Researcher: The target is the PDZ domain of the human serine protease HTRA4.

Target sequence: LQMLSLTVPLSEELKMHYPDFPDVSSGVYVCKVVEGTAAQSSGLRDHDVIVNINGKPITTTTDVVKALDSDSLSMAVLRGKDNLLLTVIPET

Starting minibinder: SLYRAIERRLLEEKRRGRLTIGAAMFLVSEFLKIASIEDIRRDVRRLKRKYSDDPEGVRFLSDMEVVLRQVPSV

Predicted structure:
């Protein structure tokens, strides 16, 4: 899973290039979901924005990395106009 | 090649007057879809040497390096 912390400048660029990109300026942008990983099997996709894991707001990639300590992740993600809830079981 | 793809985007953004931190972040995000962090970093460093007499270009490429350091490996 390759990801970047979303910033106002990045969000503006993404909206310019991807008209369906969510109207948010905070969260973690998913650049690439690697095949054969828990992220792929849970339904996470490129261009998703992770905004909450296990009830905690997510604003930096460090927030996501720390959340991997949990046995399971309930991720709230934005995908275009949709708000999805995905369950991810981290691989150790 | 990745080197030439990055070079083309640098020159295009420079032509448009858009050598900004946002554009650097976007380009890193796009190249991460097709290449490893290490390959991108290597080629960005090569481009910094090639364009060392262009301060704006060097600053943009350095911004890309900063962004690359913020990408976790997981």
């Amino acid at each position: 899973l390759q990801m970047l912390s979303l910033t106002v400048p990045l969000s503006e660029e993404l909206k310019m290039h991807y008209p369906d990109f969510p109207d948010v300026s905070s969260g973690v942008y998913v650049c690439k979901v690697v095949e054969g990983t828990a992220a792929q099997s849970s339904g996470l996709r490129d261009h998703d924005v992770i905004v909450n894991i296990n009830g905690k707001p997510i604003t930096t990639t460090t927030d996501v990395v720390k959340a991997l300590d949990s046995d399971s992740l309930s991720m709230a993600v934005l995908r275009g106009k949709d708000n999805l809830l995905l369950t991810v079981i981290p691989e150790t | 090649s990745l080197y030439r793809a990055i070079e083309r985007r640098l020159l295009e953004e420079k032509r448009r007057g858009r050598l900004t931190i946002g554009a650097a972040m976007f380009l890193v995000s796009e190249f991460l879809k097709i290449a490893s962090i290490e390959d991108i970093r290597r080629d960005v460093r090569r481009l910094k040497r090639k364009y060392s007499d262009d301060p704006e270009g060097v600053r943009f490429l350095s911004d890309m390096e900063v962004v690359l350091r913020q990408v976790p490996s997981v």

Modeller: All structures and binding effects described here are computed predictions, not laboratory measurements.

Researcher: The first trial changes the binder's phenylalanine 26 to leucine and lysine 33 to leucine. What happens?

Modeller: The modelled interface deteriorates, so the starting design remains the reference, our best so far. In its second helix, Phe26 rests against target Glu13, Leu14 and His17, while Lys33 hydrogen-bonds to target Tyr18 and His47. The variant cannot be placed reliably, leaving its contacts unknown.

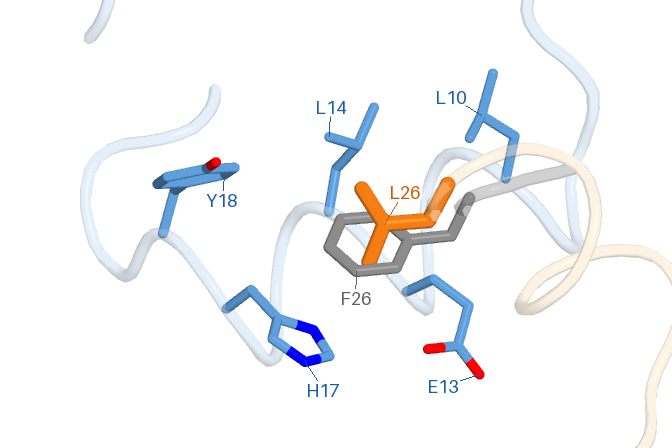
Phenylalanine 26 to leucine near target Glu13, Leu14 and His17, with the old side chain gray, the new one orange and target residues blue. Only one of the repeated predictions is pictured each time, with dashes for its possible hydrogen bonds; the description keeps to bonds found in a majority of the models.

Researcher: What about phenylalanine 26 to tyrosine with serine 29 to leucine?

Modeller: The pair is computed to be unfavorable. Binder Ser29, a helical turn from Phe26, lies against target Tyr29. Both replacements add bulk and might crowd this face, but there is no dependable bound arrangement to confirm that.

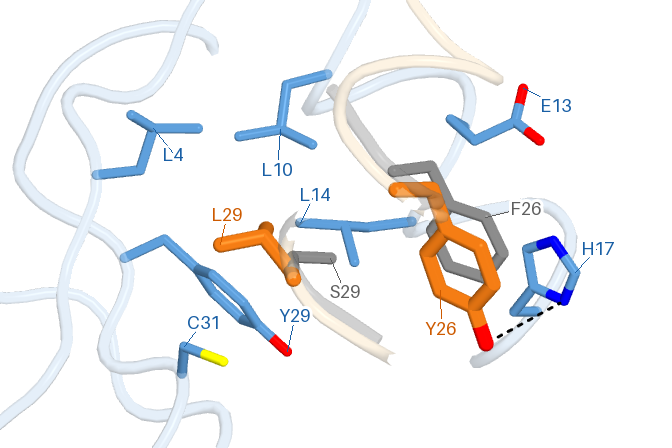
Phenylalanine 26 to tyrosine and serine 29 to leucine, with target Leu14, His17 and Tyr29.

Researcher: And alanine 23 to threonine with proline 72 to valine?

Modeller: The modelled interface improves greatly, and this becomes the reference. Binder position 23 only grazes target Glu13 either way. In the binder's strand, Val72 keeps proline's contacts with target Met3 and Thr61, loses Val65, and gains a backbone hydrogen bond with Met3. Valine has the backbone NH that proline lacks, which plausibly helps strand pairing, though this trial doesn't separate the substitutions.

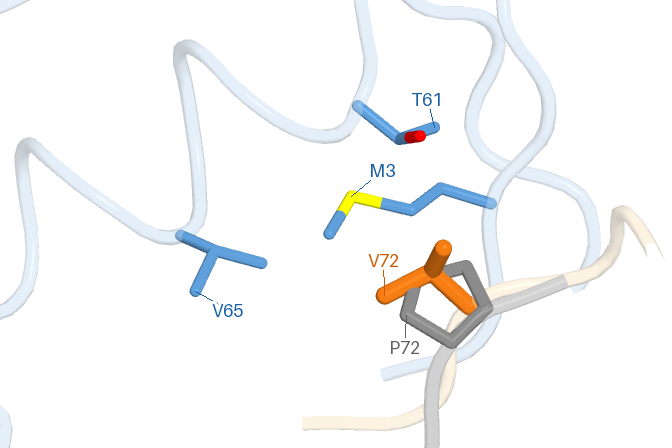
Proline 72 to valine, with target Met3, Thr61 and Val65.

Researcher: From there, how do phenylalanine 26 to isoleucine and serine 29 to threonine fare?

Modeller: The modelled interaction gets much weaker. In the reference, Phe26 meets the target helix and Ser29 now touches target Cys31; the variant has no trustworthy placement. Both new side chains branch near the backbone, which may suit the binder's helix poorly.

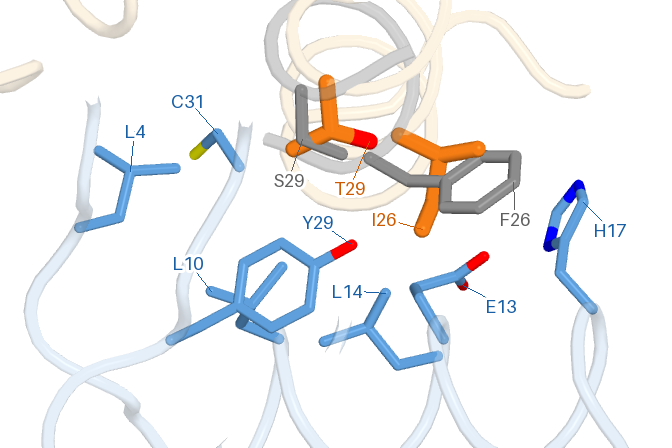
Phenylalanine 26 to isoleucine and serine 29 to threonine, with target Leu14, His17 and Cys31.

Researcher: What does lysine 33 to aspartate do?

Modeller: It is computed to be unfavorable. Lysine's hydrogen bond to target His47 disappears, and the new carboxylate sits near target Asp46. The two negative charges probably repel each other.

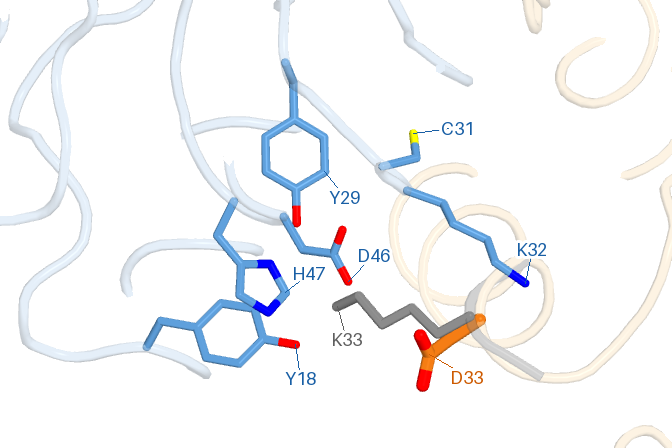
Lysine 33 to aspartate, with target Asp46 and His47.

Researcher: How about valine 72 to tyrosine?

Modeller: The modelled interface deteriorates sharply. Tyrosine retains the backbone bond and the contacts with target Met3 and Thr61, and also reaches Val65, while binder Ser29 loses target Cys31. These contacts hardly explain so large a setback; perhaps the ring is too bulky here.

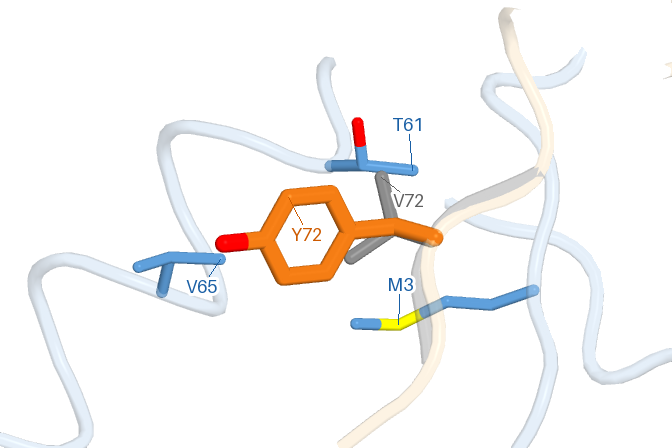
Valine 72 to tyrosine, with target Met3, Thr61 and Val65.

Researcher: And phenylalanine 26 to leucine by itself?

Modeller: That is computed to be strongly unfavorable. Leucine still touches target Glu13 and His17 but misses Leu14, and binder Glu30 loses its hydrogen bond to target Tyr18. The longer, flat ring seems to cover this stretch of target helix in a way leucine cannot.

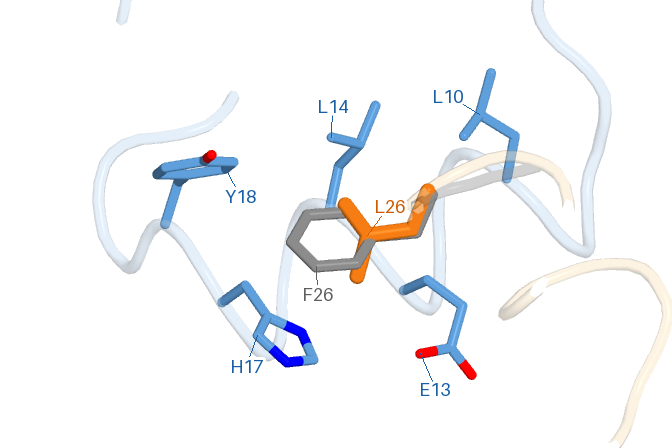
Phenylalanine 26 to leucine, with target Glu13, Leu14, His17 and Tyr18.

Researcher: And lysine 33 to leucine by itself?

Modeller: The modelled interaction gets stronger, so Leu33 joins the reference. It trades the hydrogen bond to target His47 for packing against Lys32 and Asp46, while binder Ser29 loses target Cys31. An exposed hydrogen bond competes with water, so compact packing may be worth more. In hindsight, Leu26 was the likely problem in the first trial.

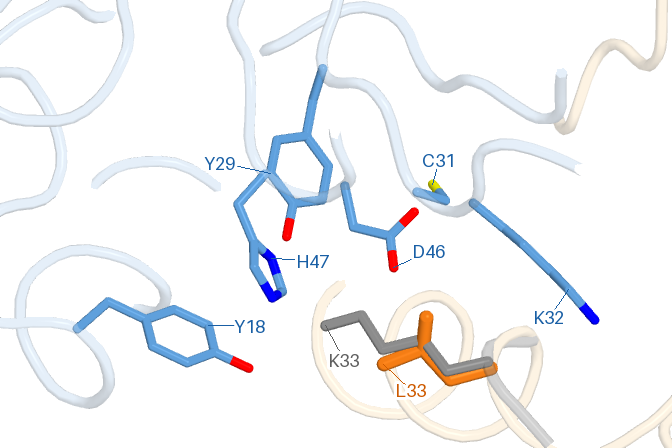
Lysine 33 to leucine, with target Lys32, Asp46 and His47.

Researcher: What follows from arginine 18 to asparagine with leucine 33 to tryptophan?

Modeller: The modelled interface deteriorates severely. Arg18, in a binder loop, forms a salt bridge with target Glu13 and touches Met16; the short, neutral asparagine does neither. Trp33 keeps target Asp46, loses Lys32 and hydrogen-bonds to the Cys31 backbone, while binder Ser73 gains a bond to target Gln2. The missing salt bridge is a plausible cause, but so is tryptophan's bulk.

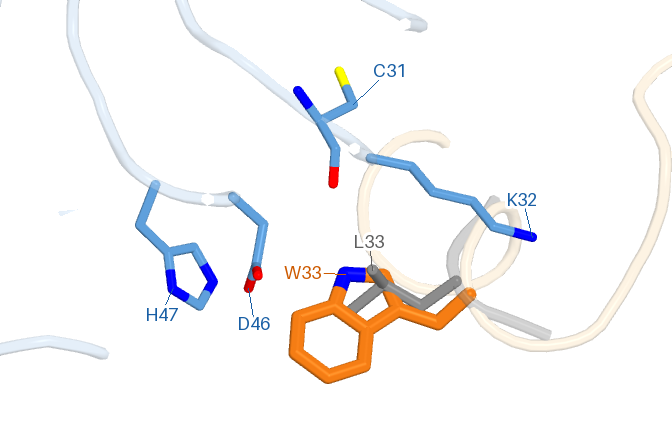
Leucine 33 to tryptophan, with target Cys31, Lys32 and Asp46.

Researcher: What does glutamine 70 to glutamate do?

Modeller: The modelled interaction is essentially unchanged, and the reference stays. Either residue, in the binder's fourth helix, only brushes target Met3 and Leu4, so the added charge probably has little to act on.

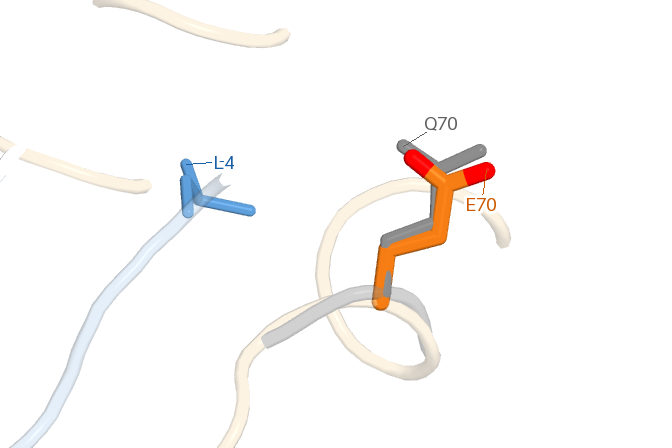
Glutamine 70 to glutamate, with target Leu4.

Researcher: How does tyrosine 51 to histidine fare?

Modeller: It is computed to be about neutral and is not adopted in this trial. The position lies in the binder's third helix, where neither ring makes lasting contact with the target.

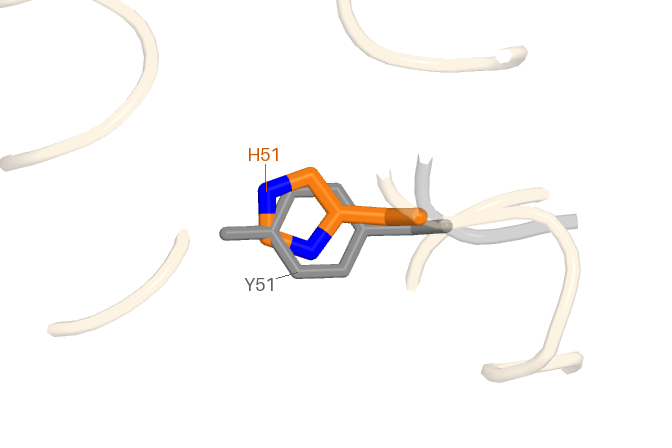
Tyrosine 51 to histidine, with no target residue near enough to draw.

Researcher: And arginine 4 to glutamate with threonine 23 to alanine?

Modeller: The modelled interface stays much the same, so the reference stands. Position 4, in the binder's first helix, doesn't engage the target, and position 23 still only skims target Glu13. Binder Phe26 adds a contact with target Tyr18. Since alanine returns at no evident cost, Val72 probably supplied the earlier large gain.

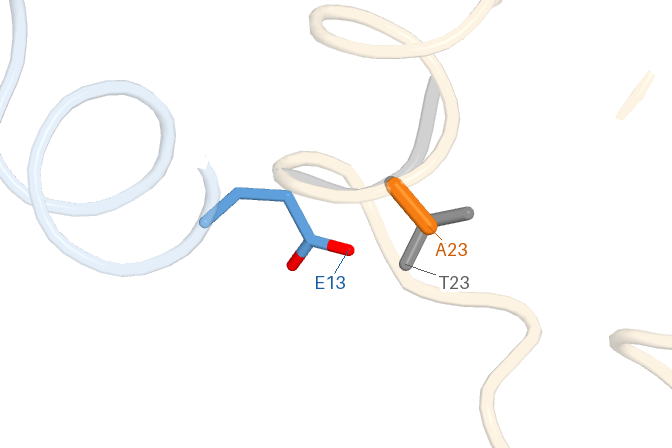
Threonine 23 to alanine, with target Glu13.

Researcher: What about isoleucine 21 to phenylalanine with leucine 32 to phenylalanine?

Modeller: Together they are computed to be highly unfavorable. Both lie in the binder's second helix. Position 21 loses its hold on target Pro9, and position 32 shifts from target Cys31 to Gln2. The rigid rings may not fit where the aliphatic chains do, though either could be responsible.

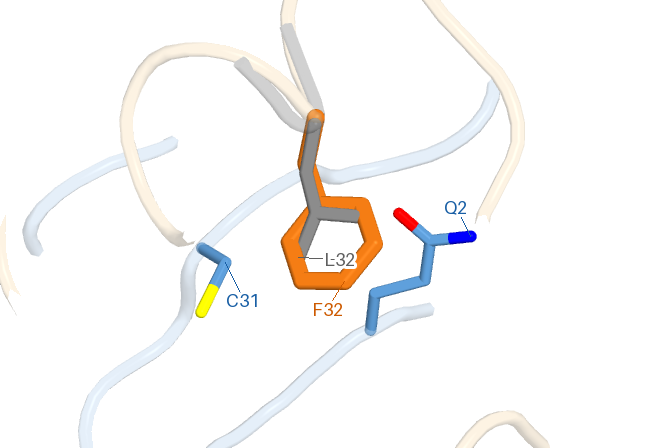
Leucine 32 to phenylalanine, with target Gln2 and Cys31.

Researcher: Next is threonine 20 to valine with methionine 25 to isoleucine.

Modeller: The modelled interaction gets far weaker. Binder loop position 20 loses its faint contact with target Glu13. In the second helix, Met25 spans target Thr7 and Leu10, whereas isoleucine reaches only Leu10. Shorter reach may be the trouble, although the valine could also contribute.

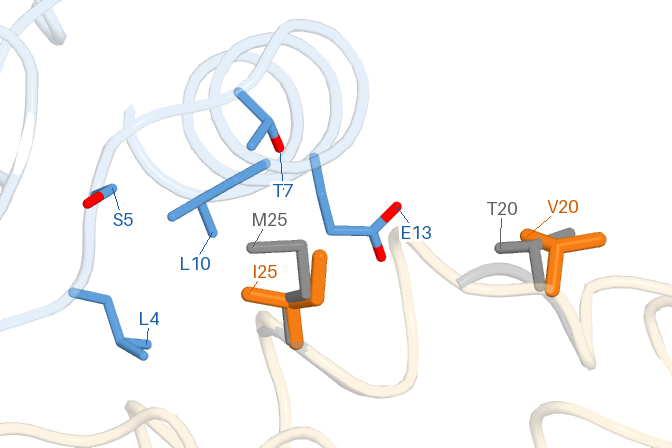
Methionine 25 to isoleucine and threonine 20 to valine, with target Thr7, Leu10 and Glu13.

Researcher: What happens with serine 73 to tyrosine and valine 74 to leucine?

Modeller: The modelled interface deteriorates. At the binder's terminal strand, Tyr73 leans on target Gln2, which serine scarcely reaches. Leu74 keeps valine's backbone hydrogen bond with target Leu1 and its packing against Leu1, Met3 and Leu68. The contacts don't account for the decline.

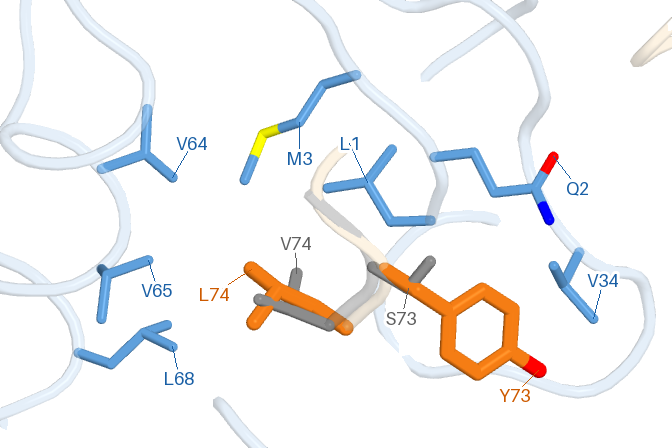
Valine 74 to leucine and serine 73 to tyrosine, with target Leu1, Gln2, Met3 and Leu68.

Researcher: And glutamate 30 to alanine with isoleucine 37 to histidine?

Modeller: This pair is computed to be very unfavorable. Alanine cannot make glutamate's hydrogen bond to target Tyr18, and position 37, in the binder's third helix, loses a marginal contact with target Gln2. New contacts from binder Phe26 to target Tyr18 and binder Ser29 to target Cys31 don't compensate. The lost hydrogen bond is the likelier cause, but it isn't isolated.

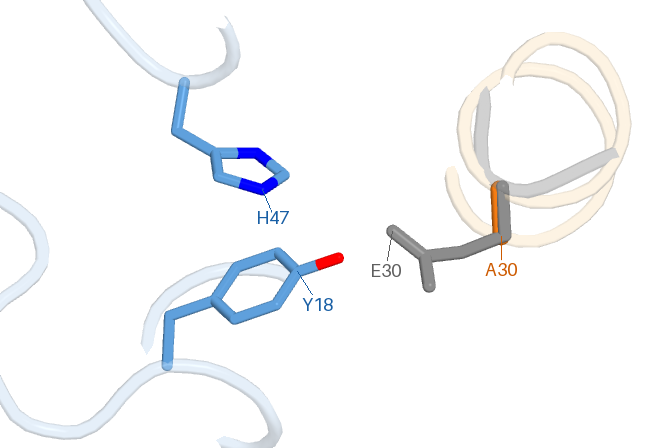
Glutamate 30 to alanine, with target Tyr18 and His47.

Researcher: How about leucine 32 to arginine?

Modeller: The modelled interaction gets much weaker. Arginine hydrogen-bonds to target Gln2 but gives up leucine's packing against Cys31. Phenylalanine makes the same change of partner, suggesting that the nonpolar contact with Cys31 is the more valuable one.

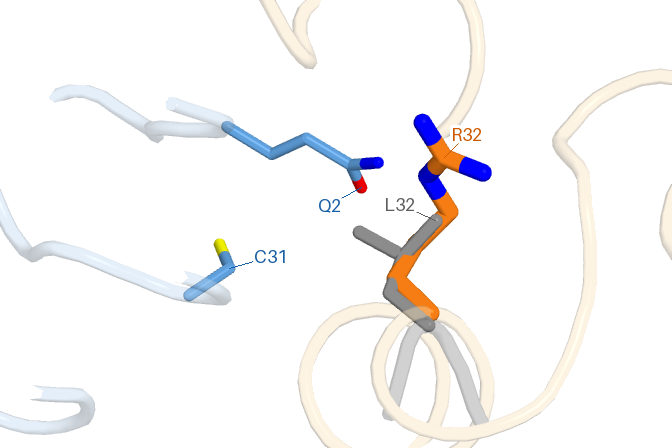
Leucine 32 to arginine, with target Gln2 and Cys31.

Researcher: What about methionine 25 to glutamine with tyrosine 51 to histidine?

Modeller: The modelled interface improves, and both enter the reference. Gln25 preserves methionine's contacts with target Thr7 and Leu10 and adds hydrogen bonds to Thr7 and the Leu10 backbone. Binder Ser29 also regains target Tyr29. His51 has no steady partner on the target and is neutral alone, so glutamine probably deserves the credit, offering similar reach with a polar amide tip.

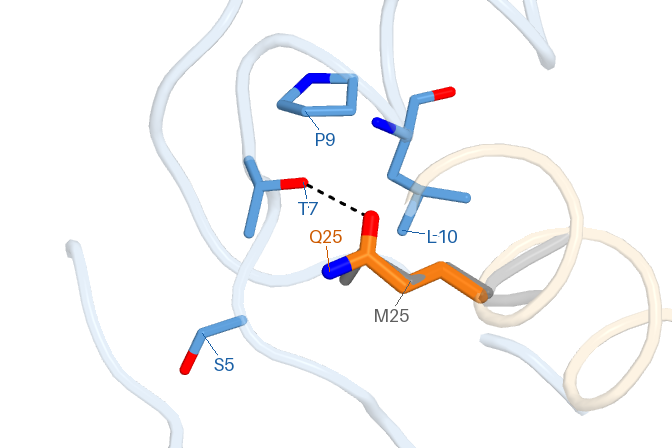
Methionine 25 to glutamine, with target Thr7 and Leu10.

Researcher: Which design is best overall?

Modeller: This latest reference, whose modelled interaction is far stronger than the starting design's and whose interface is confidently predicted. It carries alanine 23 to threonine, methionine 25 to glutamine, lysine 33 to leucine, tyrosine 51 to histidine and proline 72 to valine.

Final sequence: SLYRAIERRLLEEKRRGRLTIGTAQFLVSEFLLIASIEDIRRDVRRLKRKHSDDPEGVRFLSDMEVVLRQVVSV

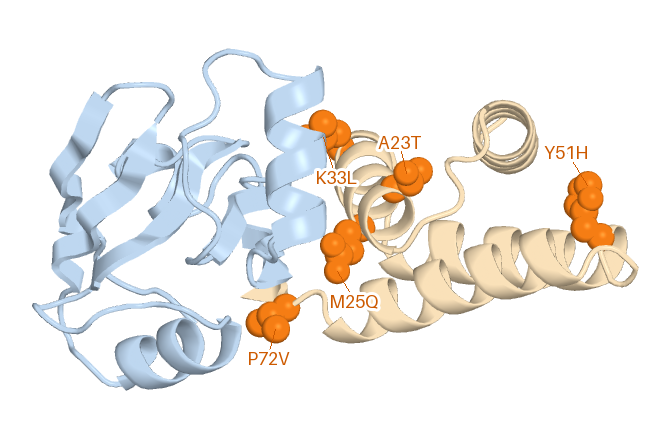
The whole final complex, with the target pale blue, the binder pale orange and side chains that differ from the start as orange spheres.

Researcher: What does this target want from a binder?

Modeller: The predictions favor a short strand and one helical face working together. The strand pairs with the backbone of target Leu1 and Met3, with compact, nonpolar valines at binder positions 72 and 74. Nearby, binder Val67 and Val71 cover target Leu4.

Along the helix, they favor glutamine at 25 for target Thr7 and Leu10, phenylalanine at 26 for target Leu14 and His17, and leucines at 32 and 33 for target Cys31 and Asp46. Paired substitutions give less certain support for keeping binder Arg18 opposite target Glu13, Ile21 against target Pro9, a small serine at 29, and Glu30 bonded to target Tyr18. Binder positions 4, 23, 51 and 70 appear tolerant of the changes tried.

The predictions argue against negative charge at binder position 33, leucine at 26, arginine at 32, and tyrosine or probably proline at 72. Extra bulk or an extra hydrogen bond is no guarantee of a better modelled interface; new polar contacts look most useful when, as at position 25, the existing packing survives.